Biochemist: The target is an IS30 family transposase from Flavobacteriales.

Its sequence is: MNERKEFGHWEGDLVEGKNHKGYLLTLTERVSRFLFIRYIPNKSADIVANAMNDVLLPYKKVVKSITLDNGLEFASHEIVAKKLQAQIYFTNPYSSWQKGQIEHMNKLVRQYVKKGSAITKSTANKLKAVQKEINDRPFKVLNFCKPRDVFYTFVENVAFSA

The starting binder is: SEAALRARIAELRRESDEAWNDLAHYKNRNGLDLPPLGDPPDGFDVEVTFLDGNPVPAEALAKRATWRDIVLRLMAAEAQL

Computed backbone of the complex, before any changes:
Amino acid sequence: MNERKEFGHWEGDLVEGKNHKGYLLTLTERVSRFLFIRYIPNKSADIVANAMNDVLLPYKKVVKSITLDNGLEFASHEIVAKKLQAQIYFTNPYSSWQKGQIEHMNKLVRQYVKKGSAITKSTANKLKAVQKEINDRPFKVLNFCKPRDVFYTFVENVAFSA
Amino acid sequence: SEAALRARIAELRRESDEAWNDLAHYKNRNGLDLPPLGDPPDGFDVEVTFLDGNPVPAEALAKRATWRDIVLRLMAAEAQL
């Protein structure tokens, strides 16, 4: 099922810095295109899993699934599944329709963290502002609504139905 | 009919995702790193018998074959559309 009109399905990716040093964890909600970005000093599976839990735990009620690349950096995915009570899926190589969304979000992040640049702790200090700027941009695929506005509309609806 | 074909494609896509995830969870649980696949159909014919100097477990090969067969059927159905 590659069409995702249902809210609560996330995609995780790890964006590599220059010389395999420093990484960005990106977590994107498919419907709203809402983006979280976090600095990852190395791609240890436990560090990546803990970062995913730290980001998404406050939003546990709106995390139904997370789709990850099938790389070793996501080997500790069971810790994430247990903590968030979410289904973990791995990206199907024969699902080109899903790759278009990931590529688009990666291009947006690269406008602020250029390919080939180092990803360091000083990069990390900027990520909150980068995340905010991307989430406040009108997206054509959202009929020029902002990811932030779409995301929090769904989050508020879940909170009121609880 | 076209409606029946589109329904079959949707089901094959679901089955393909399920078969892939069955393989991926098995691989991650067992610390396997399978070789990259090429684009179908040519890349699907690459035999995988060894990984890191160890034989690939028969269960991993069977799961990969199941996923591959579903993808080939999906490609055939998509070509009819």

Structural biologist: All the structures and binding outcomes here are computed predictions, not assay measurements.

Biochemist: Can you help me understand how R13F with D17Q, in the binder's first helix, affects recognition of the target?

Structural biologist: Predicted recognition suffers badly. In the starting binder, Arg13 lies against target Trp97 and Asp17 hydrogen-bonds to target Asn92. With an aromatic ring and a neutral amide replacing those charged side chains, the candidate has no reliable placement, and I can't separate the edits' effects.

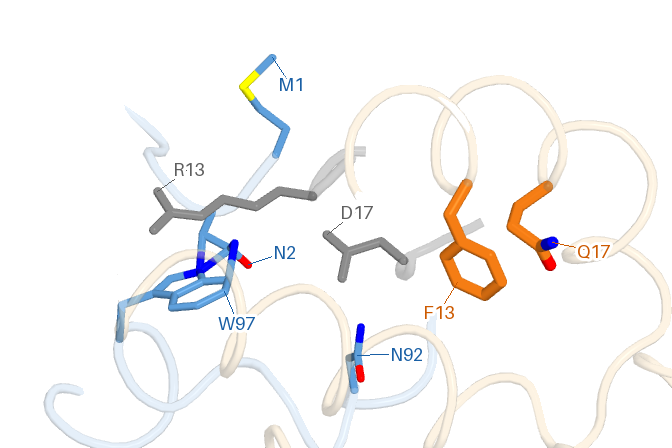
R13F and D17Q are overlaid on the earlier pose, with old side chains gray, new ones orange, and target residues, including Asn92 and Trp97, blue. The close-ups each come from a single predicted structure, whose polar contacts are dashed; some don't hold up in repeat predictions, and the text doesn't count them.

Biochemist: Is it true that N28F, further along that helix, leaves binding unaffected?

Structural biologist: No, predicted binding rises. Binder Asn28 hydrogen-bonds to target Asn70 and touches His77. Phe28 gives up that bond but nestles among target Asn70, Phe74, Ala75, His77 and Phe90, while binder Lys27 gains a hydrogen bond to the Asn70 backbone. Covering this partly aromatic patch probably outweighs the lost bond. This candidate becomes the working design.

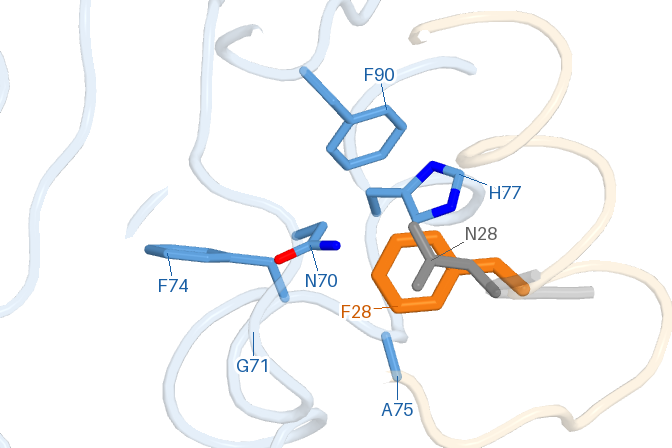
N28F is shown with target Asn70, Phe74, Ala75, His77 and Phe90.

Biochemist: Would a candidate with R13T and F28I bind better or worse than the working design?

Structural biologist: Far worse, by prediction. The edits replace the arginine beside target Trp97 and the ring beside target Phe74 and His77 with smaller, branched side chains. Both sites might lose coverage, but no trustworthy arrangement emerges to show the new contacts.

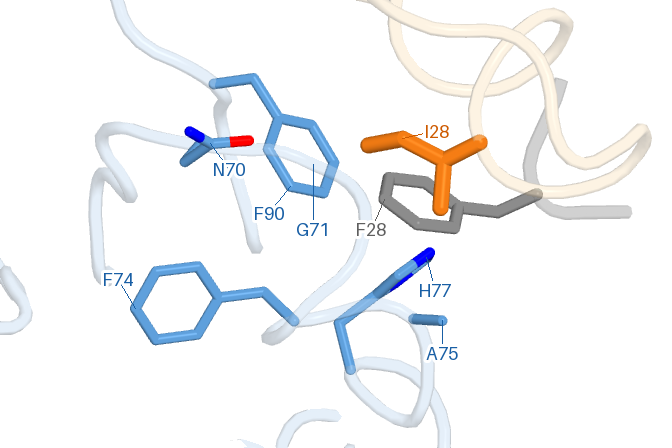
F28I is shown with target Asn70, Phe74, His77 and Phe90.

Biochemist: Does W20Y, in the first helix, favor binding or disfavor it?

Structural biologist: It disfavors binding in the model. Binder Trp20 spreads across target Asn70 and the stretch from Phe90 to Pro93, hydrogen-bonding to the Thr91 backbone. Tyr20 still touches that stretch but bonds to Asn70 instead, and binder Phe28 loses target Phe74. The larger indole and its backbone bond seem to suit this surface better.

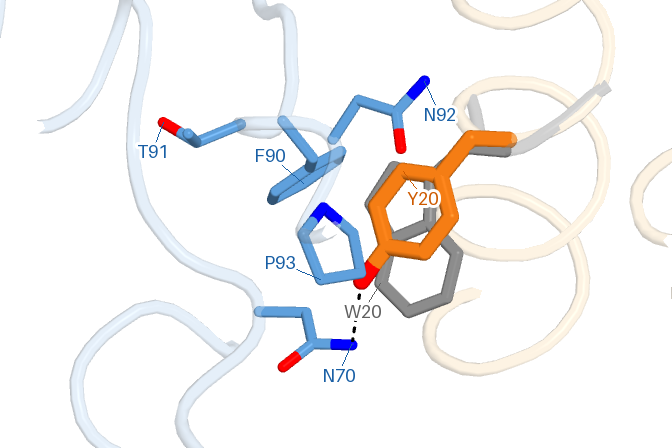
W20Y is shown with target Asn70 and Phe90 through Pro93.

Biochemist: Frankly, is V71F, in the second helix, bad news for binding?

Structural biologist: Yes, predicted binding suffers. Either side chain touches target Tyr94, which gains contacts with binder Leu37, Phe44 and Trp67. However, binder Asp17 and Trp67 lose their hydrogen bonds to target Asn92, as does Lys27 to target Asn70. The bulkier ring may shift the binder off those polar partners.

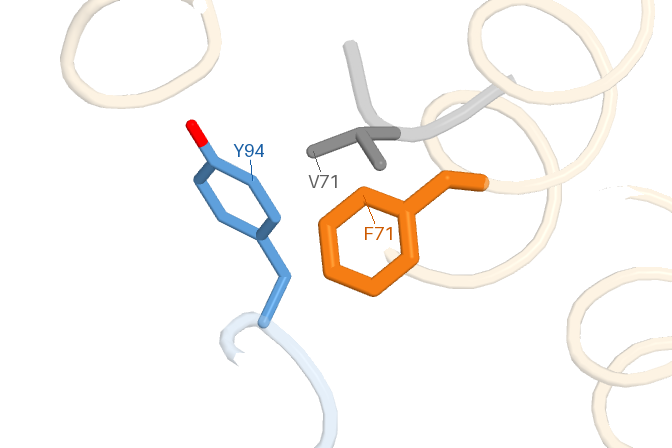
V71F is shown with target Tyr94.

Biochemist: I wonder what R29L, in the first helix, does to recognition.

Structural biologist: Recognition is predicted to suffer. Binder Arg29 only grazes target Glu78, and so does leucine, so the contacts explain little. Removing a positive charge near that carboxylate could cost some attraction.

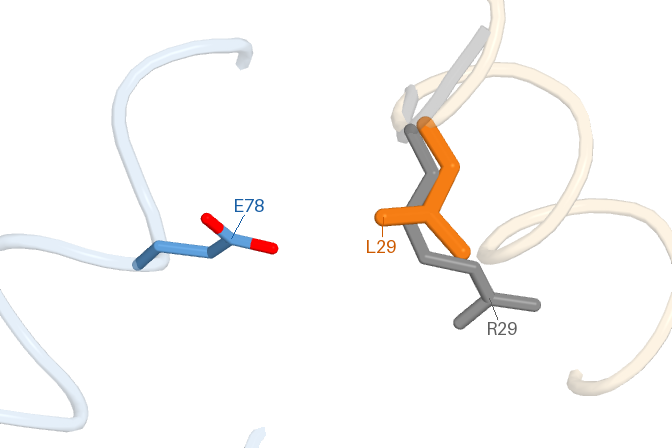
R29L is shown with target Glu78.

Biochemist: Is binding unaffected by N21Y, in the same helix?

Structural biologist: No, it's expected to drop sharply. Binder Asn21 rests against target Tyr89 and hydrogen-bonds to the Phe90 backbone. With tyrosine, the binder can't be placed with confidence. Plausibly, a small amide fits close to the target strand where a large ring cannot.

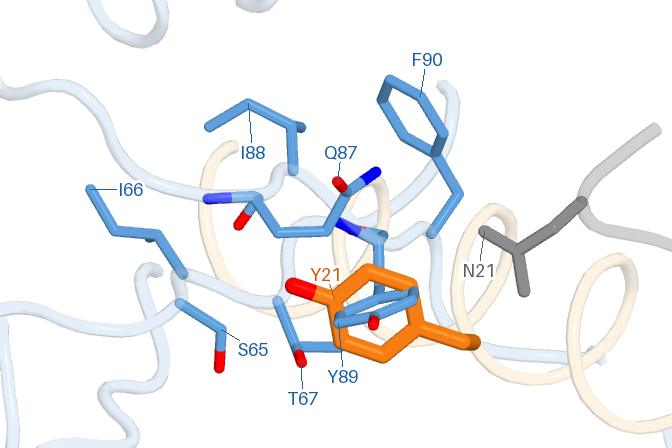
N21Y is overlaid on the earlier pose, with target residues including Gln87 through Phe90.

Biochemist: Would F28N, together with D42P in a binder loop, bind better or worse than the working design?

Structural biologist: Much worse, the prediction says. The restored Asn28 keeps target His77 and Phe90 but loses Asn70, Phe74 and Ala75, and binder Lys27 loses its backbone bond. Neither aspartate nor proline at binder position 42 holds a target contact. Losing the ring probably hurts, though proline may also distort the loop.

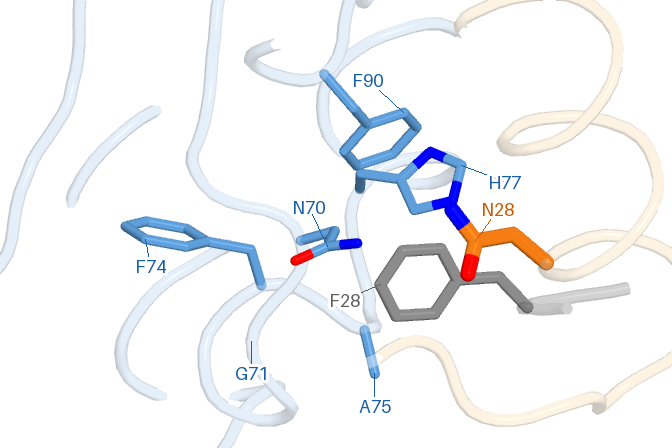
F28N is shown with target Asn70, Phe74, Ala75, His77 and Phe90.

Biochemist: Does pairing H25R with F28I, both in the first helix, favor binding or disfavor it?

Structural biologist: The pair disfavors computed binding. Like histidine, binder Arg25 bonds to the target's Ile88 backbone and touches Phe90. Ile28 keeps target Asn70, Ala75 and Phe90 but misses Phe74 and His77, and the bond from binder Lys27 disappears. That points toward the missing ring, without clearing H25R. Since Ile28 allows a defined complex here, R13T also looks more suspect in the earlier pairing.

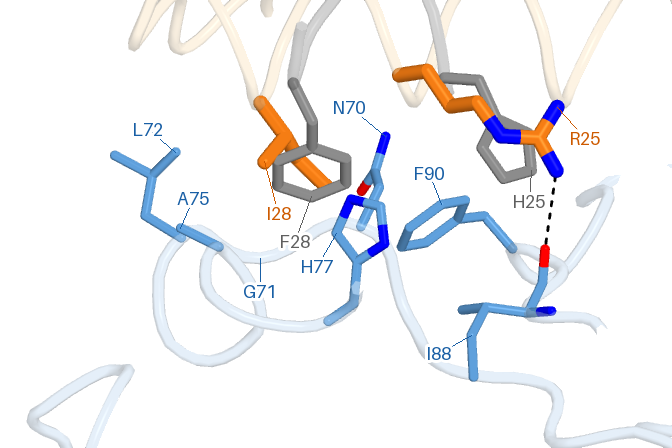
H25R and F28I are shown with target Asn70, Ala75, His77, Ile88 and Phe90.

Biochemist: Plainly put, is the loop edit D42N bad news?

Structural biologist: No, it's neutral news for predicted binding. Neither Asp42 nor Asn42 on the binder makes lasting contact with the target, so that charge seems to matter little. The working design still carries only N28F.

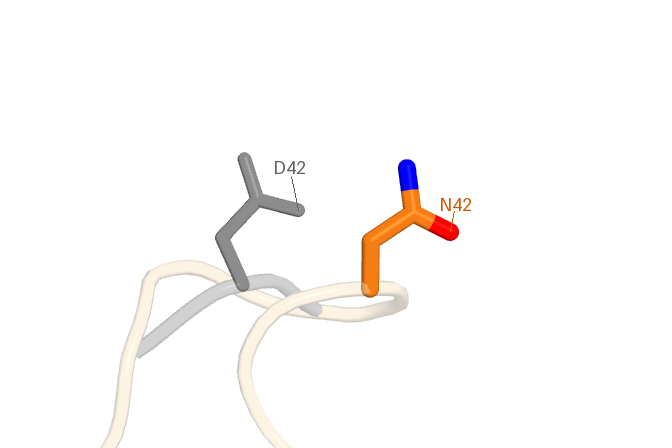
D42N is shown with no target residue close enough to draw.

Biochemist: Can you explain how D39N, nearby in the loop, affects recognition?

Structural biologist: Modelled recognition looks essentially the same. Binder Asp39 forms a salt bridge with target Lys99, whereas Asn39 has no persistent partner. Perhaps water competes well enough for those charges that the bridge adds little. The edit isn't kept.

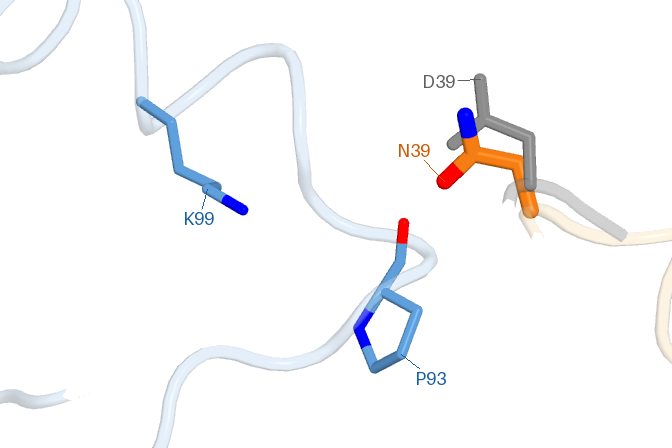
D39N is shown with target Pro93 and Lys99.

Biochemist: Is it true that V71Y makes no difference to binding?

Structural biologist: No, predicted binding falls steeply. Binder Tyr71 still meets target Tyr94, and new hydrogen bonds join binder Asp17, Trp20 and Leu37 to target Gln98, Asn70 and Tyr94, respectively. But Trp20 loses target Phe90, binder Phe28 loses target Phe74, and binder Lys27 loses its bond. Extra bulk here apparently unsettles packing elsewhere, and the added bonds don't compensate.

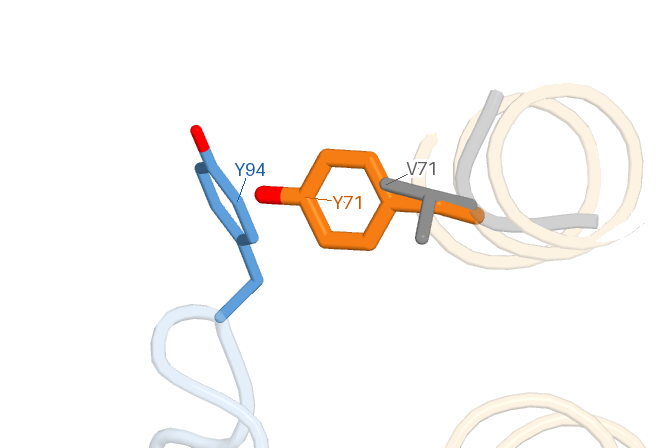
V71Y is shown with target Tyr94.

Biochemist: Would R13Y with D17E bind better or worse than the working design?

Structural biologist: It's predicted to be far worse. No dependable complex shows what becomes of the contacts with target Trp97 and Asn92. Glutamate preserves the negative charge at binder position 17, so that charge alone isn't enough. Its extra length, the replacement of Arg13, or both could be responsible.

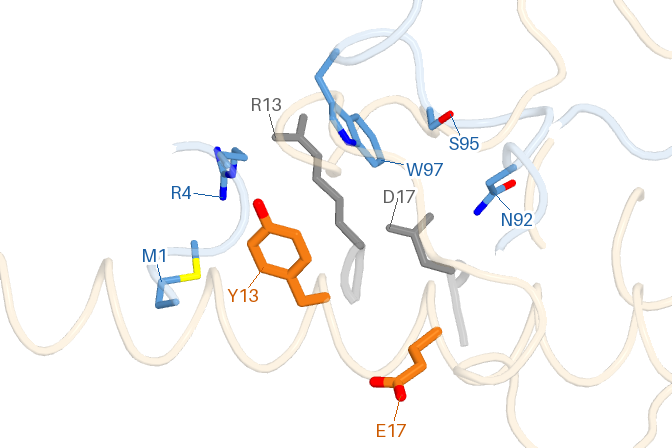
R13Y and D17E are overlaid on the earlier pose, with target residues including Asn92, Ser95 and Trp97.

Biochemist: Does P35K, in the binder's first strand, favor binding or disfavor it?

Structural biologist: It strongly favors predicted binding. Neither proline nor lysine there steadily touches the target, but binder Phe44 replaces Pro40 against target Tyr94. Removing proline frees the backbone and restores an amide hydrogen, which might let the strand and following loop settle differently. P35K joins N28F in the working design.

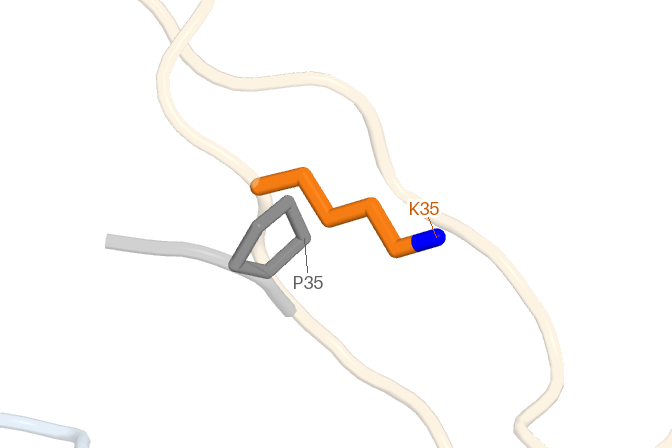
P35K is shown with no target residue near enough to include.

Biochemist: Honestly, is D42N with F50K, in the second strand, bad news for binding?

Structural biologist: No, good news: computed binding rises. Neither position engages the target consistently, before or after, so direct contacts don't explain it. D42N alone is neutral in the earlier background, making F50K the likelier contributor, though it isn't isolated. Both edits enter the working design.

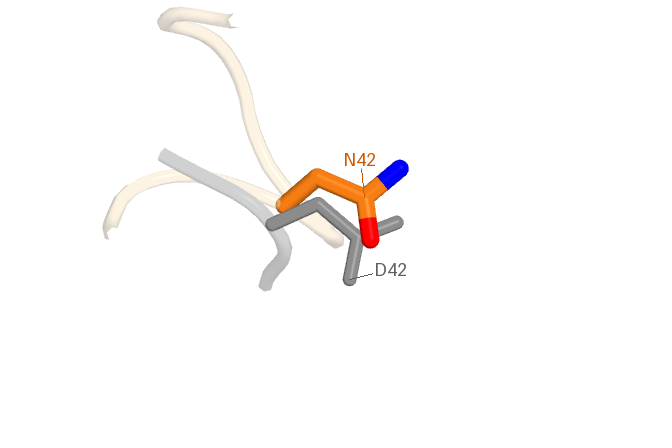
D42N is shown without any target residue in drawing range.

Biochemist: I wonder how V71D affects recognition.

Structural biologist: Predicted recognition suffers greatly. Binder Asp71 abandons target Tyr94 and hydrogen-bonds to Asn92, which binder Asp17 releases. Binder Trp67 loses target Pro93, and Leu74 loses Tyr94. New contacts from binder Pro36 and Leu37 to Tyr94, and Arg13 to target Trp97, don't make up for that. Taken with the aromatic replacements, this suggests position 71 needs to be both compact and nonpolar.

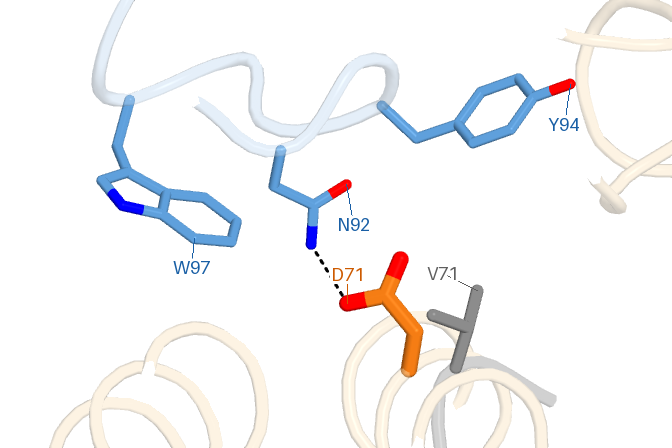
V71D is shown with target Asn92, Tyr94 and Trp97.

Biochemist: Would W20M leave binding unaffected?

Structural biologist: No, a large drop is predicted. Binder Met20 keeps target Asn92 and Pro93 but loses tryptophan's packing against Asn70, Phe90 and Thr91, along with its backbone hydrogen bonds. Binder Asp33 picks up target Leu72, and Pro40 regains target Tyr94, yet a slender, flexible side chain seems a poor substitute for the broad indole. Trp20 stays.

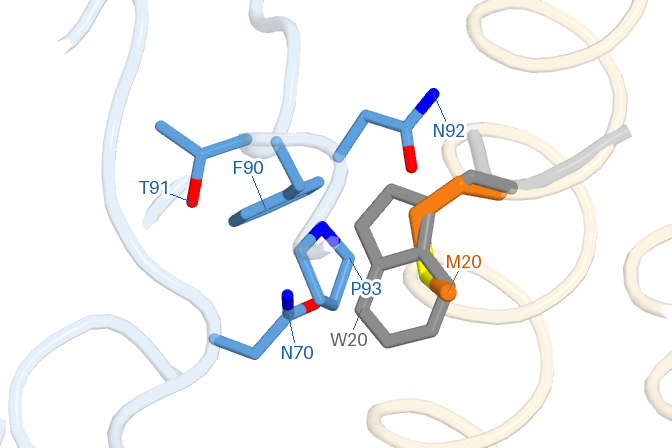
W20M is shown with target Asn70 and Phe90 through Pro93.

Biochemist: Which design comes out best overall?

Structural biologist: The one carrying N28F, P35K, D42N and F50K. It's predicted to bind far better than the starting binder, with a confidently modelled interface.

Its sequence is: SEAALRARIAELRRESDEAWNDLAHYKFRNGLDLKPLGDPPNGFDVEVTKLDGNPVPAEALAKRATWRDIVLRLMAAEAQL

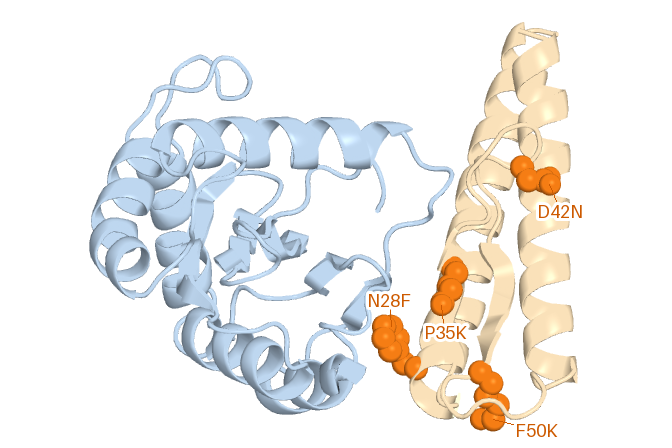
The final complex is shown with the target pale blue, the binder pale orange, and side chains that differ from the start as orange spheres.

Biochemist: So what does this target want from a binder?

Structural biologist: The predictions favor a first helix with large aromatics at positions 20 and 28: tryptophan across target Phe90 to Pro93, and phenylalanine on the patch around target Phe74 and His77. Polar side chains surround them. Binder Ser16 and Asp17 bond to target Asn92, while binder Asn21, His25 and Lys27 bond to the target backbone. Binder Arg29 forms a salt bridge with target Glu78 in the final design.

On the second helix, they favor compact, nonpolar Val71, which surrounds target Tyr94 together with binder Leu74, Met75, Glu78 and the loop's Phe44. Binder Trp67 holds target Asn92 and Pro93. Away from direct contact, they favor lysine over proline at binder position 35, and Lys50 together with Asn42.

They argue against smaller side chains at binder positions 20 and 28, a bulky ring at 21, leucine at 29, and aromatic bulk or negative charge at 71. Keeping binder Arg13 and Asp17 also looks prudent, although that evidence comes only from paired edits, and Arg13 has no steady target contact in the final design.